# Fitting a nanobody to a tail assembly chaperone

This site poses a mixed chemical problem. Its helices set greasy side chains beside acidic ones, while the target's C-terminal tail carries arginine and lysine. A binder has to cover the nonpolar surface and find partners for charges of both signs.

The target is a tail assembly chaperone, or possibly one domain of it: MRLGDIYGIPKEQEFPFGKLKFSPINIDYWIRLERDYGKSIEDFANTSPDNPLRTLDVLLSMLHCATYPYVKEEHTFESWMDVLAQYATAYPVLVEWFLLYVNESLAPPDGKKGKVSRPKS

The starting nanobody is: QVQLVESGGGLVQPGGSLRLSCAASGIYILFSRVGWYRQAPGKQRELVARSNALGSTEYADSVKGRFTISRDNDKSTVYLQMNSLKPEDTAVYYCNIHRGPDEDNEALDSWGQGTQVTVSS

The predicted pose of the binder on its target:
Amino acid sequence: MRLGDIYGIPKEQEFPFGKLKFSPINIDYWIRLERDYGKSIEDFANTSPDNPLRTLDVLLSMLHCATYPYVKEEHTFESWMDVLAQYATAYPVLVEWFLLYVNESLAPPDGKKGKVSRPKS
Amino acid sequence: QVQLVESGGGLVQPGGSLRLSCAASGIYILFSRVGWYRQAPGKQRELVARSNALGSTEYADSVKGRFTISRDNDKSTVYLQMNSLKPEDTAVYYCNIHRGPDEDNEALDSWGQGTQVTVSS
């Protein structure tokens, strides 16, 4: 068990627009998401490219839930939602990174892997 | 725990088509990075096609317009549709799924054992 799993150490990530800090995607996160945003792990599991407006609504809520604790001294709830909607539209790397961050929390690492590294080209 | 099984390879004439499948178990593929790589005898494994967690795709120049990567999340399966096959496409084709935001974290990579594609008269 890693220290971050127990104590919920935040994750910092650099993007083209600057650095963001993300809460751990743990039980507390899912409770906050449901309590404050009306979204659940089931809503995330049911996101689909075929329903882009619902998918965006769920993803922005999740992204806001993970980042807002670290910017609430500088932003209202609504102003930060506006910023994230702009970033998500202009910088797809933000949403792609965040989806992988959430996905990592839901699946354990593969304990055994082949010796072949993925080519970087 | 995580298992990827490629299928659909075989012997085909130039100009022919094949559809490769990669069935995943023990892994959630909806928001994973997925890809197909190939390795010809005496050569390094190379990227053929990949799709990021948002569904954006990238192809090797040698296969653009001929190959299409896709996925079916309900079946936990990744596909490679290969059309207008050429002798130089002859290789073992490998499925790769990467389930976290850190590309260099090899514990988050899963590989299949490969399926042979042979394009010959």

All structures here are models, so every binding effect is predicted, not measured. Numbering runs sequentially along each chain rather than following an antibody scheme. Each variant is compared with the parent, the best design up to that point.

## The binding loops

Would phenylalanine in place of Leu30 (CDR1), with isoleucine in place of Leu108 (CDR3), hurt the binder's grip?

Result: Yes, predicted binding is much weaker. In the parent, Leu30 grazes target Thr47 and Leu108 rests against target Glu104. The variant has no reliable modelled position on the target, so contacts cannot tell us whether the bulkier ring or the altered branching is responsible.

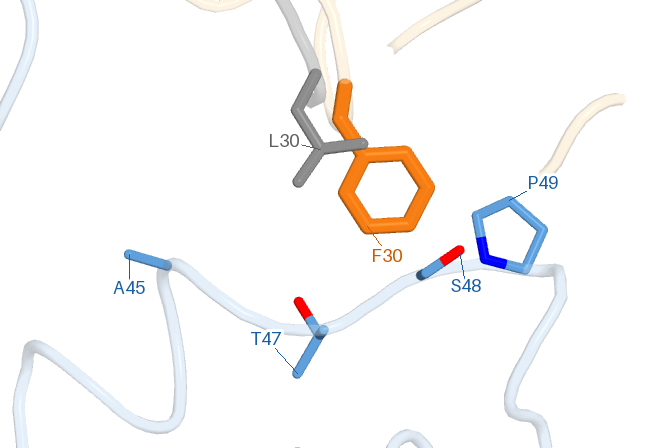
Phenylalanine in place of Leu30 near target Ala45, Thr47, Ser48 and Pro49, with the old side chain gray, the new one orange and the target's residues blue. Each close-up shows one of several predicted models, with close polar atoms joined by dashes; the text goes by what most predictions agree on, which may be fewer bonds.

Should serine in place of Tyr28 (CDR1), with threonine in place of Ala53 (CDR2), count as a downgrade from the parent?

Result: Yes, a large predicted downgrade. Tyr28 hydrogen-bonds to the backbone of target Ala45, whereas the short serine finds no lasting partner. Ala53 nestles against target Glu96 and Leu100, its backbone hydrogen-bonding to Glu96; threonine meets target Leu99 instead. Binder Arg33 also loses its salt bridge to Glu96. Lost reach and crowding are both plausible causes.

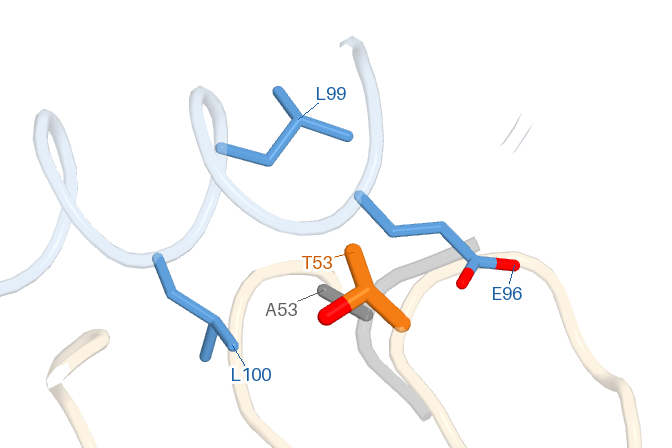
Threonine in place of Ala53, with target Glu96, Leu99 and Leu100.

For binding, is alanine in place of Gly100, with asparagine in place of Glu103, both in CDR3, an upgrade or a downgrade?

Result: A steep downgrade in the prediction. Gly100 skims target Leu100 and Glu104, and binder Glu103 makes a backbone hydrogen bond to target Arg118. The variant cannot be placed with confidence. An added methyl may strain the loop, or losing a negative charge near the basic tail may matter.

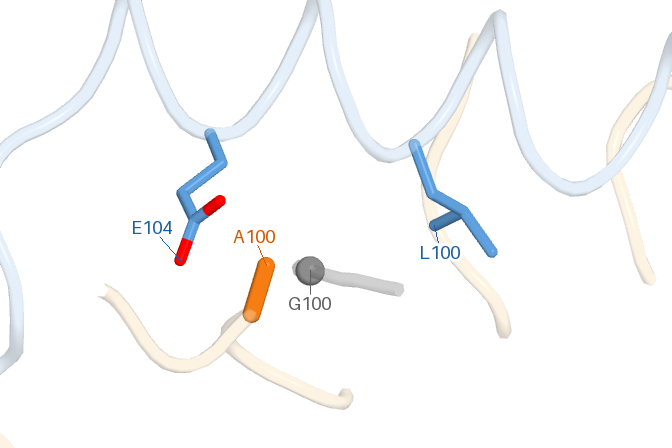
Alanine in place of Gly100, laid onto the parent's pose, with target Leu100 and Glu104.

Would you expect tyrosine in place of Asn105, with glutamine in place of Ala107, both in CDR3, to loosen the hold?

Result: Yes, the modelled hold loosens greatly. Asn105 only brushes target Glu104, as Ala107 does target Pro109 and Lys113. Both swaps add bulk, but the variant's placement is too uncertain to show what goes wrong.

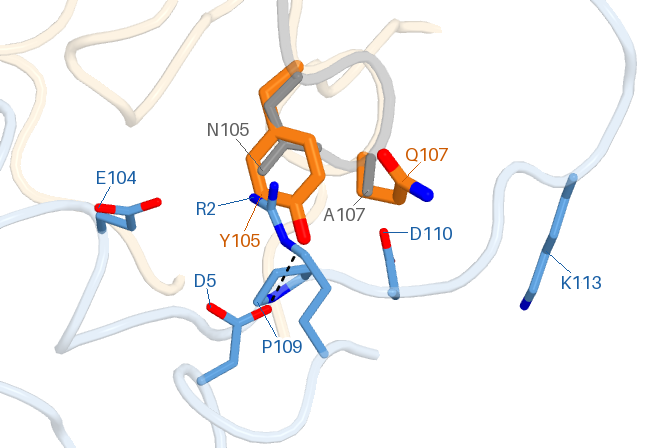
Tyrosine in place of Asn105 and glutamine in place of Ala107, with target residues including Glu104, Pro109, Asp110 and Lys113.

## The charged side chains

What does leucine in place of Arg33 (CDR1) do to the interaction?

Result: It is predicted to loosen it. Arginine forms a salt bridge with target Glu96 and lies against target Leu100, while leucine makes only glancing contact with target Leu100 and Arg118. Binder Asn52 and Ala53 lose Glu96 too, and new contacts from binder Tyr28 and Leu30 do not compensate. The charge pair probably helps seat the neighbouring CDR2.

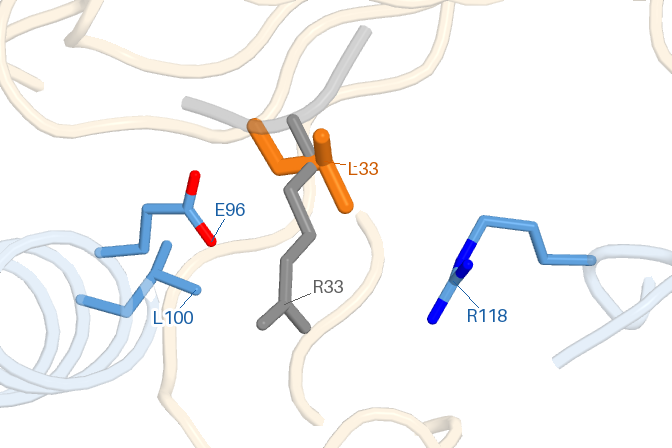
Leucine in place of Arg33, with target Glu96, Leu100 and Arg118.

Which binds more strongly, the parent or a variant with glutamate in place of Arg50 (CDR2) and leucine in place of Asp109 (CDR3)?

Result: The parent, by a wide computed margin. Its Arg50 just reaches target Ser121, and its Asp109 forms a salt bridge with target Arg118. Leucine cannot supply that charge, but with paired swaps and no dependable model of the complex, the blame remains unassigned.

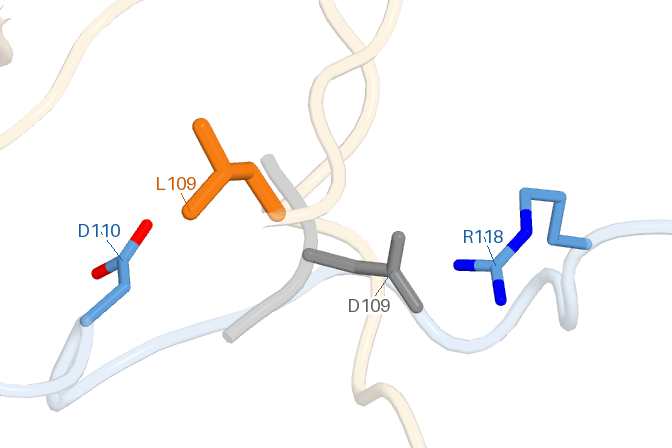
Leucine in place of Asp109, laid onto the parent's pose, with target Asp110 and Arg118.

## The helix face and the tail

Would threonine in place of Ser32 (CDR1) hurt the binder's grip?

Result: No, it improves the predicted grip, and this variant becomes the parent. Serine's hydrogen bond to target Asn103 disappears, and threonine sits only lightly against target Leu100 and Asn103. However, the backbone of binder Leu30 now hydrogen-bonds to Asn103. The branched side chain may help by shaping the loop.

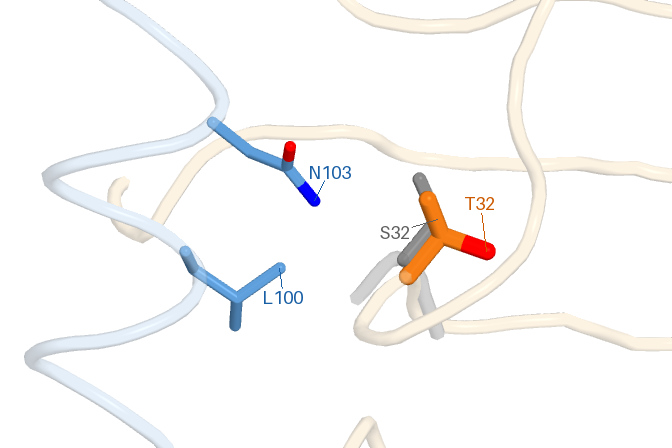
Threonine in place of Ser32, with target Leu100 and Asn103.

Should isoleucine in place of Leu54 (CDR2) be considered a downgrade?

Result: No, it is essentially a lateral move in the prediction, and the parent stays. Both isomers cover target Pro92, Val95 and Glu96, as suits their equal size and greasiness. A hydrogen bond from binder Ser110 to target Asp110 is lost at no apparent cost.

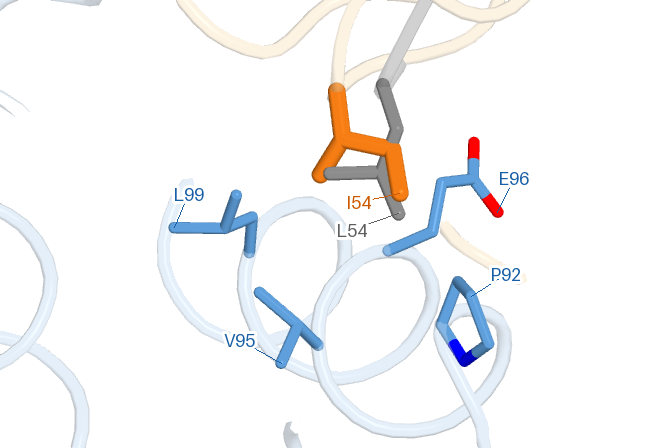
Isoleucine in place of Leu54, with target Pro92, Val95, Glu96 and Leu99.

Is isoleucine in place of Leu54, combined with aspartate in place of Glu103 (CDR3), an upgrade or a downgrade?

Result: A predicted upgrade, and both swaps carry forward. In this parent, binder Glu103 has no consistent partner; the shorter aspartate makes a salt bridge and a backbone hydrogen bond to target Arg118. Binder Arg50 and Asp109 also settle against Arg118, despite Arg50's like charge. Ile54 keeps target Pro92 and Glu96 but not Val95, and binder Leu30 loses its bond to target Asn103. Since isoleucine alone is neutral, aspartate is the likelier source of the gain.

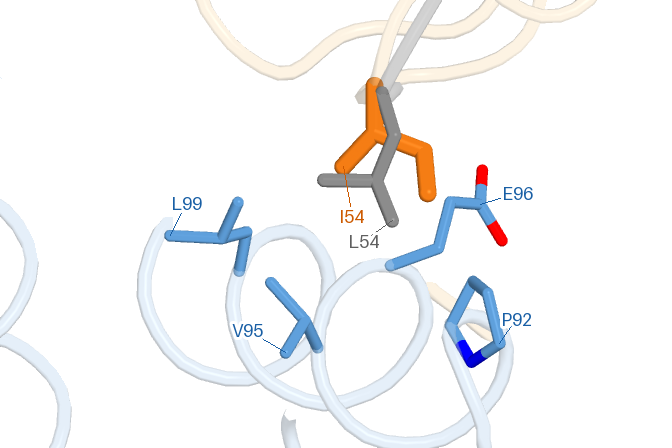
Isoleucine in place of Leu54, with target Pro92, Val95, Glu96 and Leu99.

Would you expect leucine in place of Pro101, with phenylalanine in place of Leu108, both in CDR3, to loosen the hold?

Result: Yes, the computed hold is far looser. Leucine retains proline's contacts with target Trp97, Leu100, Tyr101 and Glu104 and adds a backbone hydrogen bond to Glu104. Phe108 keeps Glu104 and gains target Pro109. Yet binder Ala53 loses its hydrogen bond to target Glu96, and Ile54 leaves target Pro92. Extra bulk or lost proline rigidity may shift the binder, though the local contacts do not explain so large a drop.

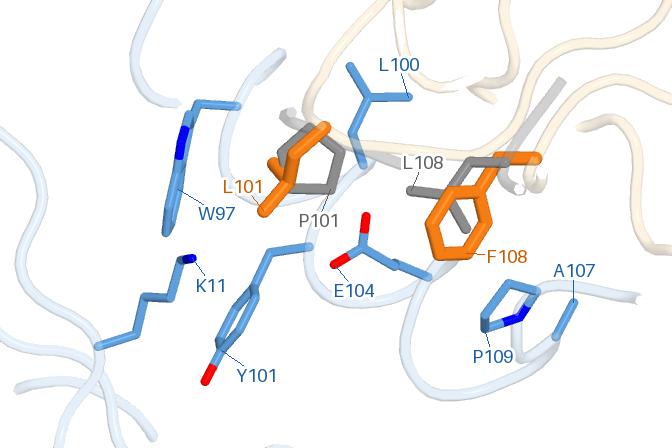
Leucine in place of Pro101 and phenylalanine in place of Leu108, with target residues including Trp97, Leu100, Tyr101, Glu104 and Pro109.

## The nonpolar patches and their polar edges

What does valine in place of Phe31 (CDR1), with tyrosine in place of Arg50 (CDR2), do to the interaction?

Result: The modelled interaction loosens. Phenylalanine spans target Phe44, Thr47 and Leu99. The smaller valine gives up Phe44 and Thr47, lying against target Leu99, Leu100 and Asn103, with a backbone hydrogen bond to Asn103. Tyr50 escapes the like-charge pairing with target Arg118 but loses the contact as well, and framework Tyr37 and Arg45 give up some of their hold on the tail. Either swap could be costly.

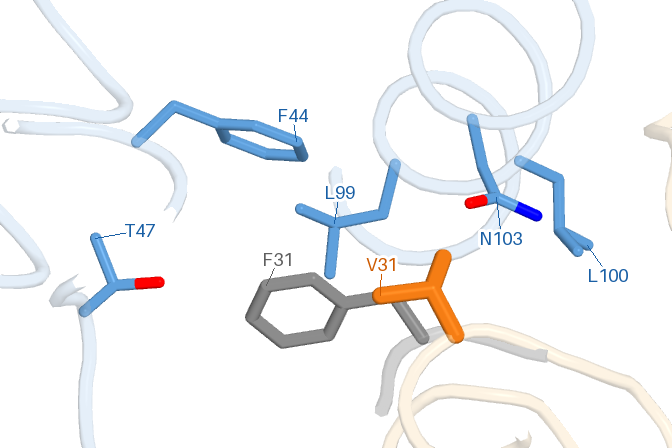
Valine in place of Phe31, with target Phe44, Thr47, Leu99, Leu100 and Asn103.

Which binds more strongly, the parent or a variant with valine in place of Ile54 and aspartate in place of Glu58, both in CDR2?

Result: The parent is predicted to be stronger. Valine keeps target Glu96 but trades target Pro92 for Val95. Aspartate loses glutamate's faint contact with target Ser121, and binder Arg50 leaves target Arg118 to hydrogen-bond with that serine. Both swaps shorten a side chain, so either may fall short of its partner.

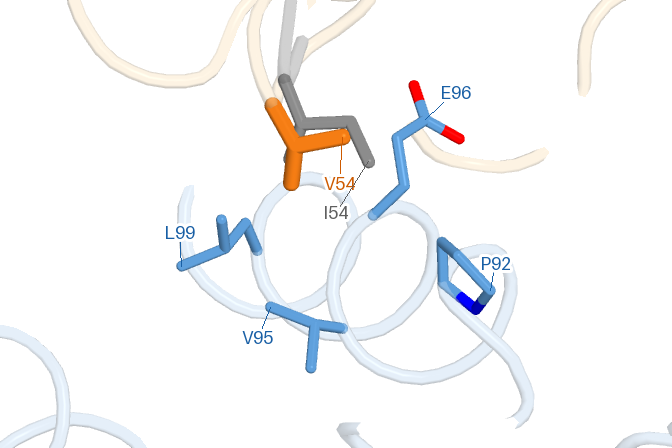
Valine in place of Ile54, with target Pro92, Val95, Glu96 and Leu99.

Would tyrosine in place of Gly100 (CDR3) hurt the binder's grip?

Result: Yes, predicted binding weakens sharply. Glycine passes lightly over target Leu100 and Glu104, while the tyrosine variant yields no trustworthy bound arrangement. As the earlier alanine variant also suggests, this position may lack room for a side chain or need glycine's backbone flexibility.

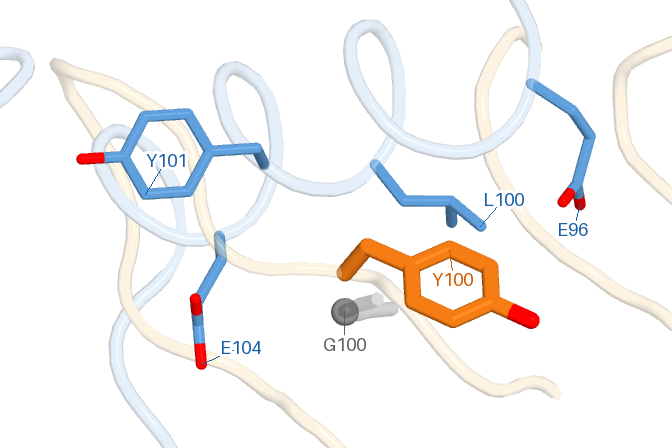
Tyrosine in place of Gly100, laid onto the parent's pose, with target Glu96, Leu100, Tyr101 and Glu104.

Should histidine in place of Leu30, with tyrosine in place of Phe31, both in CDR1, count as a downgrade?

Result: No, it is a predicted upgrade and becomes the parent. Where leucine merely grazes target Thr47 and Asn103, histidine hydrogen-bonds to the Thr47 backbone. Tyrosine preserves the ring's contacts with target Phe44, Thr47 and Leu99 and adds a hydrogen bond to Thr47. Both new residues bond through their backbones to target Asn103, and binder Tyr28 regains its bond to the backbone of target Ala45. Polar rings seem to suit this edge, though neither swap is tested alone.

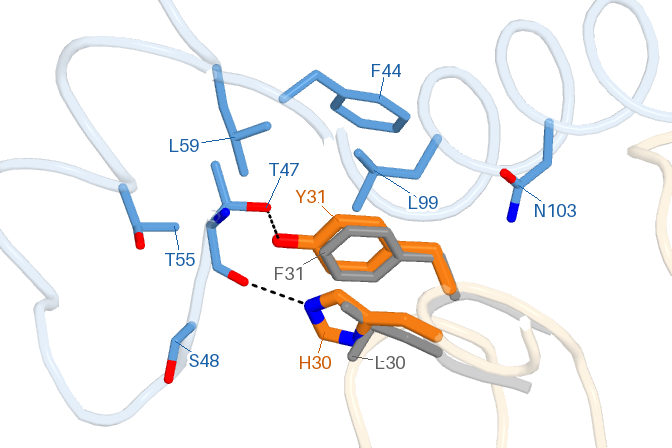
Histidine in place of Leu30 and tyrosine in place of Phe31, with target residues including Phe44, Thr47, Leu99 and Asn103.

Is lysine in place of Ala53 (CDR2), with proline in place of Asp103 (CDR3), an upgrade or a downgrade?

Result: A large predicted downgrade. Ala53 fits against target Glu96 and Leu100, with a backbone hydrogen bond to Glu96, and Asp103 holds target Arg118 by charge and backbone. Lysine may crowd the helix, and proline removes the charge while restricting the loop. No convincing placement emerges to separate these possibilities.

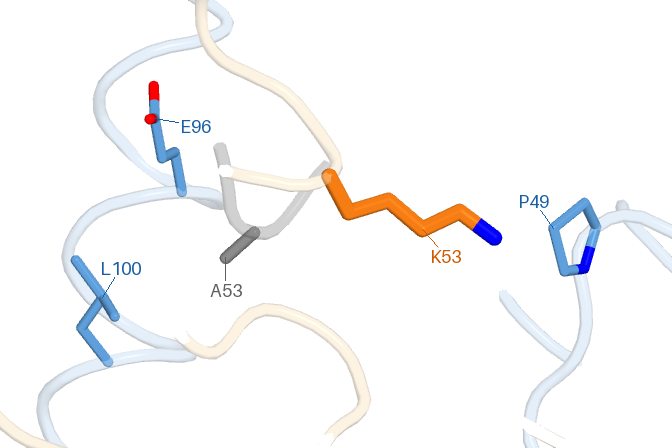
Lysine in place of Ala53, with target Pro49, Glu96 and Leu100.

## What this target wants

The best design overall carries His30, Tyr31, Thr32, Ile54 and Asp103. It is predicted to bind far better than the starting nanobody, with a confidently modelled interface.

Its sequence is: QVQLVESGGGLVQPGGSLRLSCAASGIYIHYTRVGWYRQAPGKQRELVARSNAIGSTEYADSVKGRFTISRDNDKSTVYLQMNSLKPEDTAVYYCNIHRGPDDDNEALDSWGQGTQVTVSS

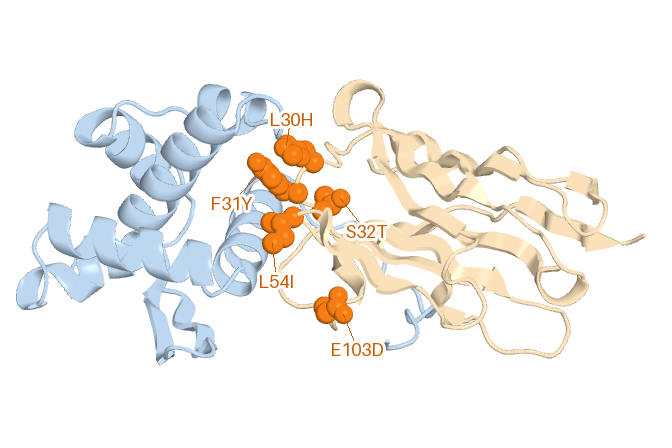
The whole final complex, with the target pale blue, the binder pale orange and the side chains that differ from the start as orange spheres.

In CDR1, the predictions favor an aromatic ring at binder position 31 over target Phe44 and Leu99, hydrogen-bonding rings at 28, 30 and 31 for target Ala45 and Thr47, and threonine at 32. Around target Glu96, they favor the binder's positive Arg33, small Ala53 and a leucine-sized side chain at 54. In CDR3, they favor keeping Gly100, with Pro101 against target Trp97, Leu100 and Tyr101.

The basic tail is best met, in these models, by acids: binder Asp103 and Asp109 for target Arg118, and binder Asp104 for target Lys120. Framework Tyr37, Arg45 and Trp111 add packing along it.

The predictions argue most directly against replacing binder Arg33 with leucine or putting bulk at binder position 100. Paired swaps also counsel caution about enlarging binder positions 53, 101, 105, 107 or 108, shortening 28, 31, 54 or 58, and removing the acids that face the tail.